Design review of a nanobody against a Clostridium plasmid stabilization protein

This site asks a binder to cover aromatic and aliphatic side chains that lie among lysines and glutamates, on a surface that includes both helices and strands. Burying the oily groups is favorable, but burying their charged neighbors without partners is costly. The target is a plasmid stabilization protein from an unclassified Clostridium, and the binder is a 119-residue nanobody. Every structure and binding outcome here is computed rather than measured.

Target sequence: MAKNKYTIKYTETFVNQFNNILKYFIYKLQNKIAAENLYEEVIKEIEKRSEYPESFEKYNSKKKRKNTYYRIYVKNYTIFYTIKDNAMEVRRILSSRRNFDKLI

Starting nanobody: QVQLVESGGGLVQAGGSLRLSCGASGTDDSFVFMGWYRQASGKQRELVASIIEDDTFIYADSVKGRFTISRDNAKNTVYLQMNSLKPEDTAVYYCKALFMDDDYFEFYWGQGTQVTVSS

The two are predicted to dock like this:
């Protein structure tokens, strides 16, 4: 199976969300080790996914969207990305257990 | 075009010190998620030190207490102070940082600087 390596691009929204999660672990929970582990695992899994970004389950959104969203699960977080041309665009990181994700 | 350039590597005797620098060019001055990695011959690249926040740093267990990462935002430069060097610290040291490029952030790597620690 041929492998493709996509350029990885991060939106400002993702960067802000990820920083806020890391700050929460560092300052609110006072758990630098968890922040370190989360940082390394998130970046590693995104870079790993960039080799086969289209081979994974699409996120089925009830909203009309211009682009297909894909998901990466890391610990208790879900990372959302889209693909355009040869770029993997990493757009959001959200808690997988947040009521936002399911407001159900 | 964003470029990261490492400097400060060289040959040093065990117990000595070196200070590595990583400067950015071709960009505005917004560093995000920066760190130092190293790769010894025949081994995988490994994290050495990283800055999460201005006051929060990650260090590999093998360098804790000996290495210190820091940044100078005015010069858009990241440093690695390496003290009490050991032969097992011999490696090519790379700087990695996240920068805004156009409308997105992307990771960039430096070309590397060799550190050799003799017995």
């Amino acid at each position: 199976m041929a492998k493709n390596k996509y350029t990885i691009k991060y939106t400002e929204t993702f960067v802000n969300q990820f920083n806020n999660i890391l700050k929460y672990f560092i300052y609110k929970l006072q758990n630098k080790i968890a922040a370190e582990n989360l940082y390394e695992e998130v970046i590693k899994e995104i870079e790993k996914r960039s080799e086969y970004p289209e081979s994974f389950e699409k996120y089925n959104s009830k909203k009309k969207r211009k682009n297909t969203y894909y998901r990466i699960y890391v610990k208790n977080y879900t990372i959302f990305y889209t693909i355009k041309d040869n770029a993997m665009e990493v757009r959001r990181i959200l808690s997988s257990r947040r009521n936002f994700d399911k407001l159900i | 075009q964003v470029q990261l350039v490492e400097s400060g590597g060289g040959l040093v005797q065990a117990g000595g010190s070196l200070r590595l620098s990583c400067g950015a060019s071709g960009t505005d001055d917004s560093f995000v998620f920066m760190g130092w990695y190293r790769q010894a011959s025949g081994k995988q690249r490994e994290l050495v030190a990283s800055i999460i926040e201005d006051d929060t740093f990650i260090y590999a267990d093998s360098v804790k207490g000996r290495f210190t990462i820091s940044r100078d935002n005015a010069k858009n430069t990241v440093y690695l102070q390496m003290n009490s060097l050991k032969p097992e610290d011999t490696a090519v040291y790379y700087c990695k940082a996240l920068f805004m490029d156009d409308d997105y952030f992307e990771f960039y790597w430096g070309q590397g600087t060799q550190v050799t620690v003799s017995s």

Numbering is sequential along each chain and follows no antibody scheme. At the start, the binder's CDR1 and CDR2 loops rest on the target's helices, while CDR3 runs beside the strand carrying target K9 and Y10.

Trial 1 makes T56->D in CDR2 and F105->V in CDR3. T56 rests on target I26 and K32, while F105 contacts target E12 and V15 and shares a backbone hydrogen bond with target Y10. The likely effect is that binding gets much weaker. No reliable complex emerges, so the cause is uncertain: a new charge beside an isoleucine and the loss of a large ring could each be costly.

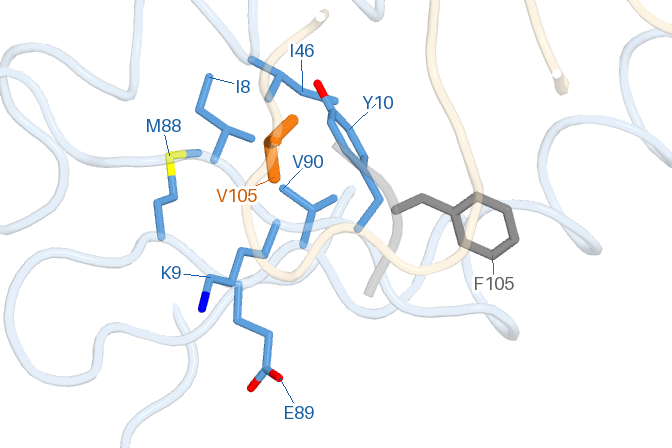
F105->V overlaid on the earlier pose near target K9, Y10 and V90, with the old side chain gray, the new one orange and target residues blue. Here and below, any dashes link polar atoms that lie close in one sampled model; only those that persist from model to model count as bonds in the text.

Trial 2 makes L98->I, at a CDR3 position that leans on target Y10. In this variant, the predicted bond with the target is far weaker than in the starting design, and the binder cannot be placed with confidence. Isoleucine matches leucine in size but branches closer to the backbone, which suggests that shape matters here.

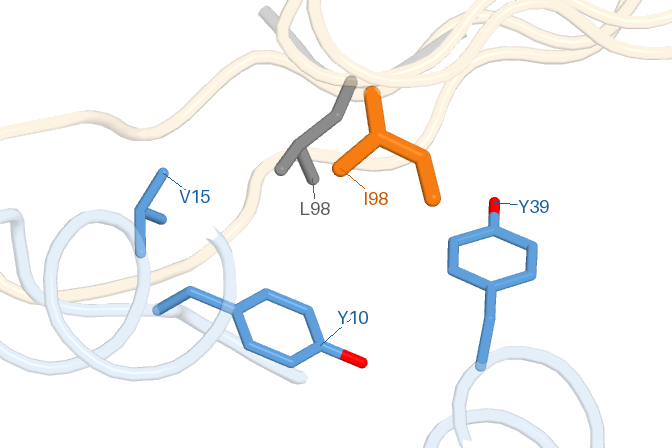
L98->I overlaid on the earlier pose, with target Y10, V15 and Y39.

Trial 3 pairs F57->K in CDR2 with Y104->F in CDR3. F57 only grazes target E36, whereas Y104 lies against target K9, T11 and E89 and hydrogen bonds to that glutamate. With both applied, binding is presumably about maintained, and the starting design stays. K57 brushes target K32, and F104 loses the hydrogen bond but adds contact with target Y10. Binder E53 also gains a salt bridge to target K23. The tyrosine hydroxyl may be dispensable, although opposing effects could be cancelling.

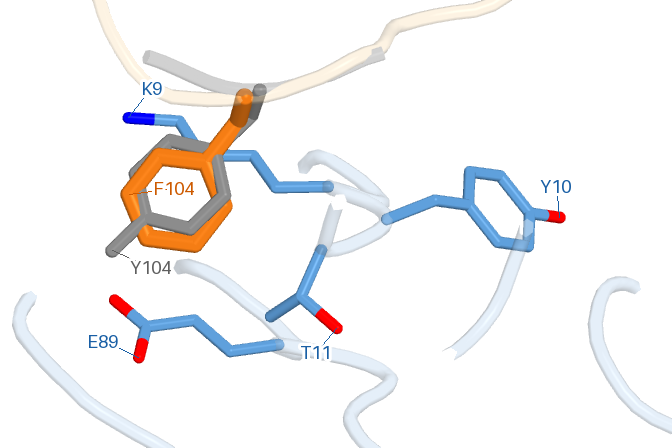
Y104->F beside target K9, Y10, T11 and E89.

Trial 4 combines Y104->F with I52->Q, replacing a CDR2 residue that touches target L22, I26 and E36. Where these substitutions are made, predicted affinity slips. There is no dependable pose to inspect. Since the phenylalanine was tolerated in trial 3, a polar glutamine among aliphatic helix residues is the more plausible cause.

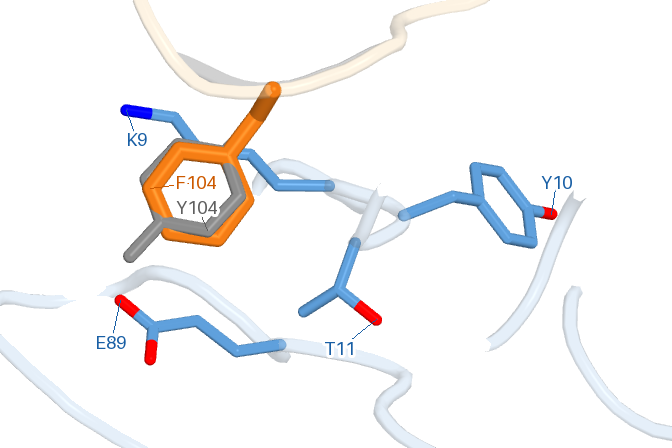
Y104->F in this pairing, with target K9, Y10, T11 and E89.

Trial 5 makes Y104->W and F105->D, changing both the ring over target K9, T11 and E89 and the ring against target E12 and V15. Against the best design so far, the pair likely loses heavily on binding. Its placement is unresolved. Tryptophan may be too bulky, or aspartate may give up packing while repelling target E12.

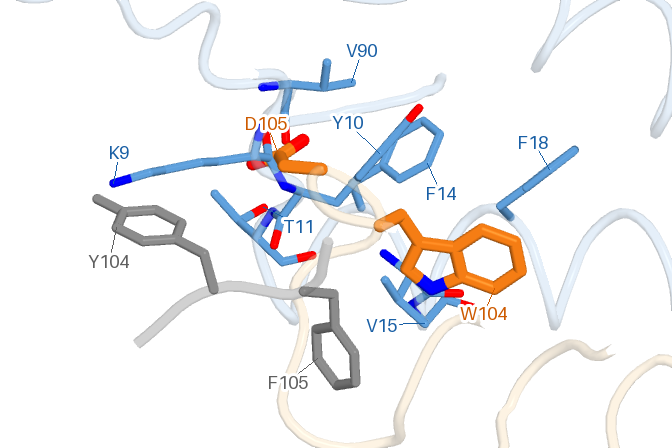
Y104->W and F105->D overlaid on the earlier pose near target K9, Y10, T11 and V15.

Trial 6 makes Y104->Q and F107->N. Y104 covers target K9, T11 and E89, and F107, also in CDR3, sits against target Y10 and I43. The pair seems to diminish predicted affinity greatly, leaving no trustworthy pose. Exchanging two aromatic rings for smaller amides probably removes too much nonpolar surface.

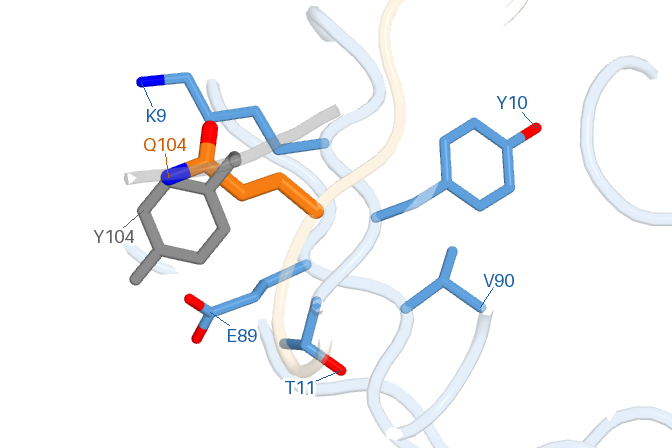
Y104->Q overlaid on the earlier pose near target K9, Y10, T11 and E89.

Trial 7 joins I58->V, at a CDR2 position touching target E36, with Y104->F, which removes the hydroxyl bonded to target E89. The likely effect is that binding gets stronger, and both substitutions are carried forward. V58 still meets target E36, and F104 again adds target Y10 to its contacts. Binder I52 shifts away from target L22 and onto A35. The smaller valine may let CDR2 settle better, though it is not tested alone.

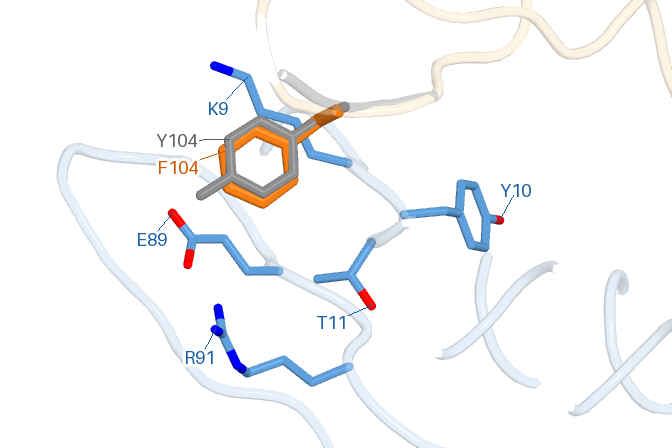
Y104->F among target K9, Y10, T11, E89 and R91.

Trial 8 makes T56->I and F105->L in this updated design, where T56 touches target I26 and K32, and F105 touches target Y10, E12 and V15. In this variant, the modelled bond with the target is much weaker than in the best design so far. No firm pose accounts for the loss. Both replacements are nonpolar, so at least one position appears to need more than hydrophobicity.

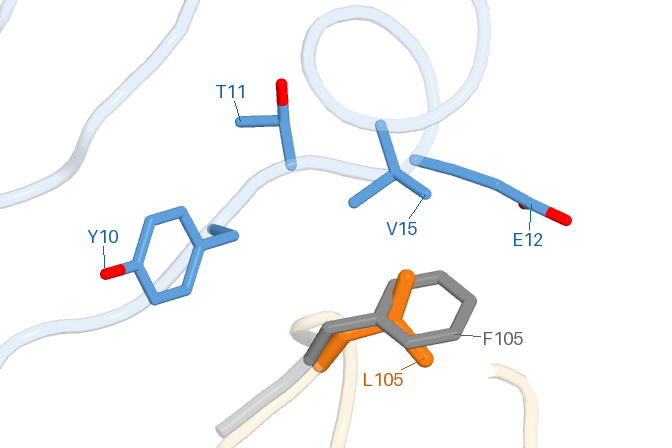
F105->L with target Y10, T11, E12 and V15.

Trial 9 makes L98->I and F104->L. Both old residues touch target Y10, and F104 also reaches target K9, T11 and E89. With these applied, binding is presumably sharply reduced, and the binder's position is uncertain. L98->I caused a large predicted loss on its own, so this says little about leucine at position 104.

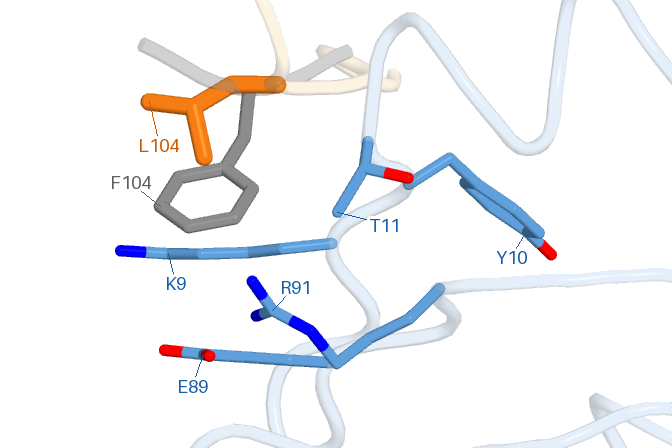
F104->L overlaid on the earlier pose near target K9, Y10, T11 and E89.

Trial 10 makes V58->N, beside target E36, and F107->Y, at the ring resting on target Y10 and I43. Where both are made, computed affinity falls steeply. The new contacts cannot be read reliably. Each substitution adds a polar group at a packed position, and either might shed water without finding a partner.

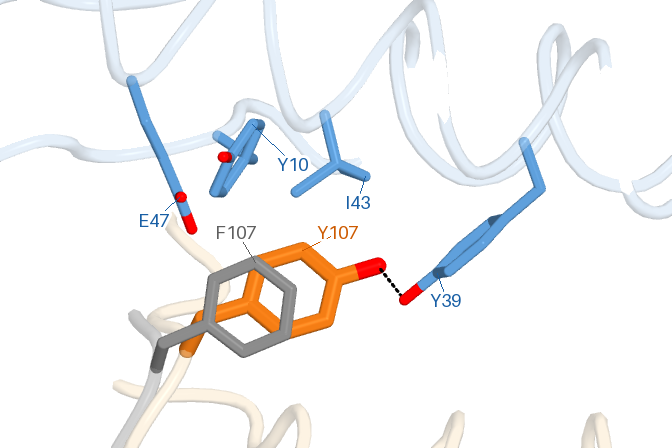
F107->Y with target Y10, Y39, I43 and E47.

Trial 11 makes I52->L alone, at a residue that now lies against target A35 and Y39. Against the best design so far, it likely loses on binding by a wide margin, with no well-defined complex. Together with the glutamine in trial 4, this suggests that the helix surface or the CDR2 loop itself depends on isoleucine's branching near the backbone.

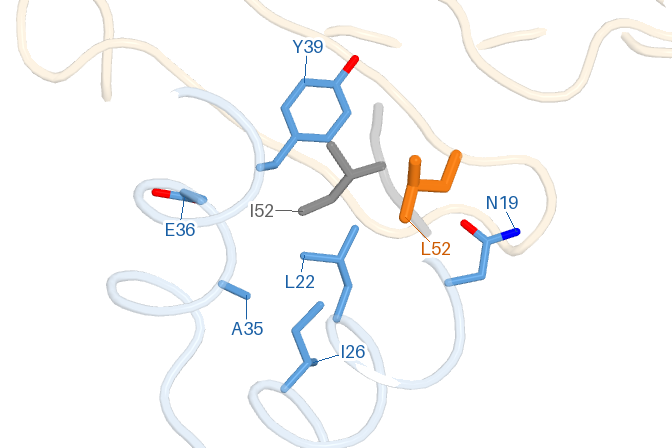
I52->L among target L22, I26, A35, E36 and Y39.

Trial 12 makes E53->V in CDR2, where the glutamate lies along target K23, I26 and Y27. The substitution seems to enhance predicted affinity greatly, and it is kept. V53 contacts target L22, K23 and I26. Elsewhere, binder Y37 gains a hydrogen bond to target E40, binder S50 gains one to target E36, and binder L47 also reaches that E36. Despite the nearby lysine, this patch is largely hydrocarbon. Valine probably covers it without the cost of burying a carboxylate, letting the neighboring binder surface sit closer.

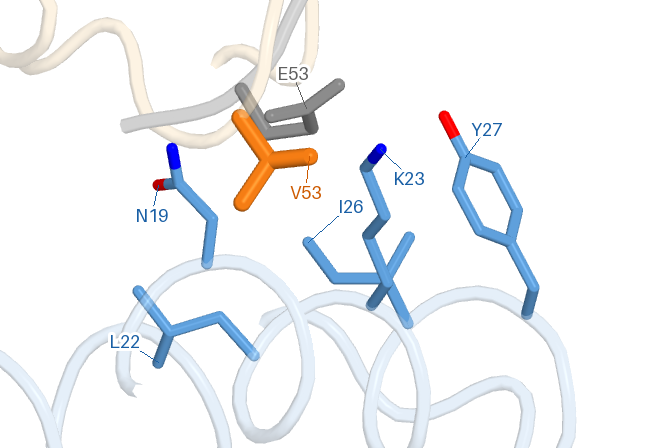
E53->V with target L22, K23, I26 and Y27.

Trial 13 makes V32->L in CDR1 and K96->N in CDR3. Binder V32 is just within reach of target V15 and N19, and K96 forms a salt bridge with target E47. The likely effect is that binding gets neither appreciably stronger nor weaker, and neither substitution is kept. L32 remains peripheral, N96 has no lasting contact, and the contacts just gained by binder Y37, L47 and S50 disappear. The contacts do not explain why these losses cost so little.

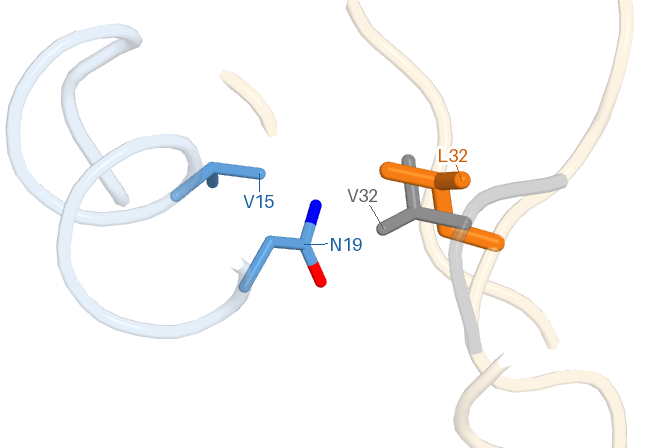
V32->L beside target V15 and N19.

Trial 14 makes F33->G in CDR1 and V58->L in CDR2. Binder F33 nestles against target F18, L22 and Y39, and V58 touches target K32 and E36. In this variant, the predicted bond with the target is far weaker than in the best design so far. G33 holds no stable contact, L58 retains only target E36, and the recent gains at binder Y37, L47 and S50 vanish again. Trial 13 tolerated that last change, so the uncovered hydrophobic patch is a likelier cause, although the leucine may contribute.

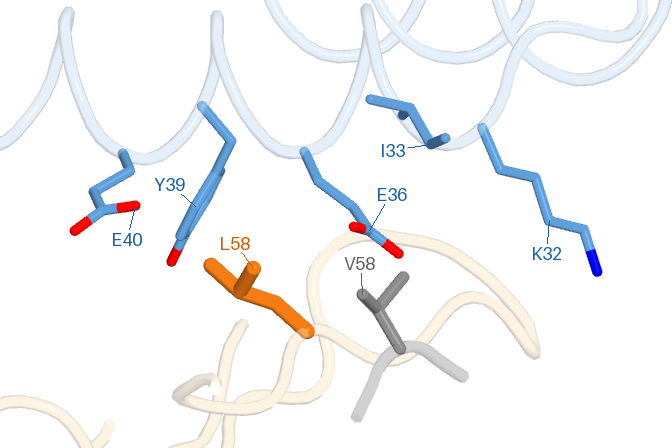
V58->L near target K32, I33, E36 and E40.

Trial 15 makes F33->Y, at the ring on target F18, L22 and Y39, and M100->R, at a CDR3 position with no persistent target contact. With both applied, binding is presumably enhanced, and both are carried forward. Y33 preserves the ring's packing and hydrogen bonds to target N19, while R100 forms a salt bridge with target E12. Binder L47 picks up target E40, though binder V53 loses target I26 and binder F107 loses target Y39. Either new polar pairing could explain the gain.

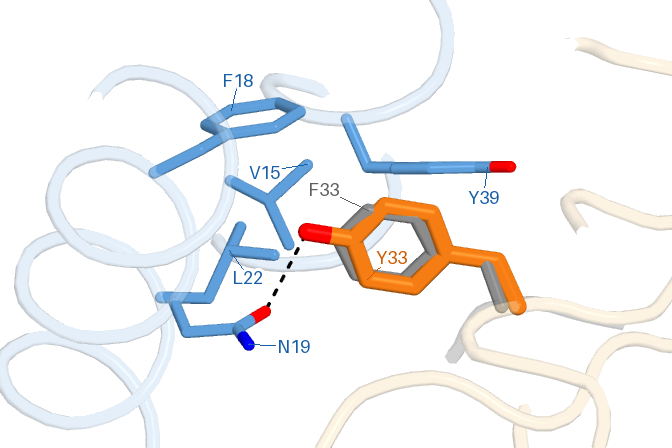
F33->Y with target F18, N19, L22 and Y39.

Trial 16 makes F104->Y, restoring the hydroxyl on the ring that covers target K9, Y10, T11 and E89. Where this is done, predicted affinity is roughly preserved, and F104 stays. Tyrosine keeps the same neighbors and regains the hydrogen bond to target E89, which perhaps only repays the cost of displacing water. The tie also hints that I58->V mattered more in trial 7, though the surrounding design has since changed.

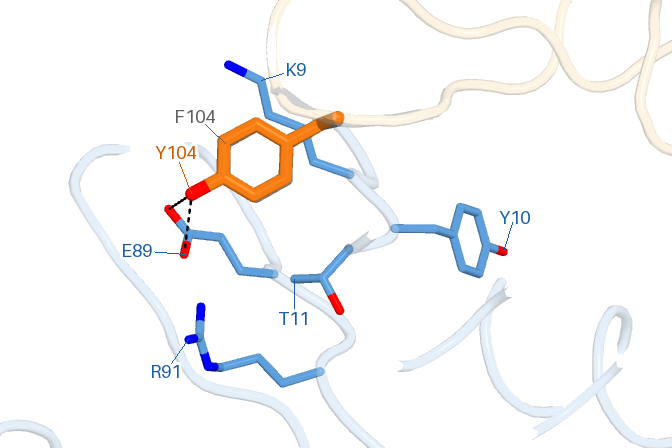
F104->Y beside target K9, Y10, T11, E89 and R91.

The best design overall comes from trial 15. It carries F33->Y, E53->V, I58->V, M100->R and Y104->F, has a confidently modelled interface, and is predicted to bind far better than the start.

Final nanobody: QVQLVESGGGLVQAGGSLRLSCGASGTDDSFVYMGWYRQASGKQRELVASIIVDDTFVYADSVKGRFTISRDNAKNTVYLQMNSLKPEDTAVYYCKALFRDDDFFEFYWGQGTQVTVSS

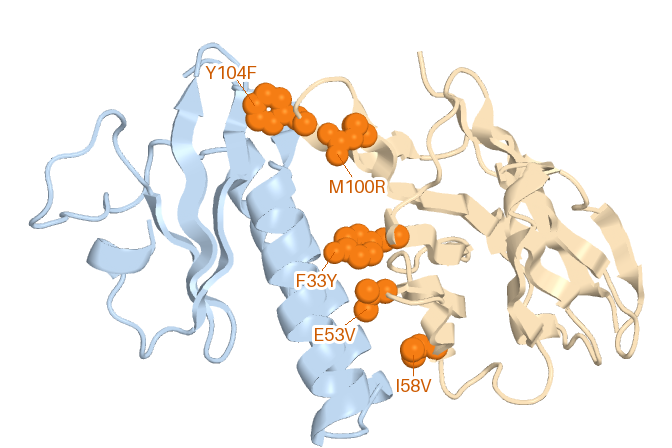
The final complex, with the target pale blue, the binder pale orange and side chains that differ from the start as orange spheres.

On the target's helices, the predictions favor closely fitted, mostly nonpolar side chains. These are an aromatic ring at binder position 33 over target F18, L22 and Y39, isoleucine at binder 52, and valine at binder 53 and 58. Replacing glutamate with valine at 53 is the clearest single gain. Around target Y10, they favor keeping binder L98, F105 with its backbone hydrogen bond, and F107, with either phenylalanine or tyrosine at 104.

Polar groups appear most useful when they add a partner while preserving the packing, as binder Y33 and R100, tested together, do with target N19 and E12. A hydrogen bond or salt bridge alone does not assure a predicted gain. The predictions argue against exchanging leucine and isoleucine at binder 52 or 98. With less certainty, because the substitutions came in pairs, they also disfavor removing the rings at binder 33, 105 or 107, adding a hydroxyl at 107, putting aspartate or isoleucine in place of T56, and placing asparagine or leucine at 58.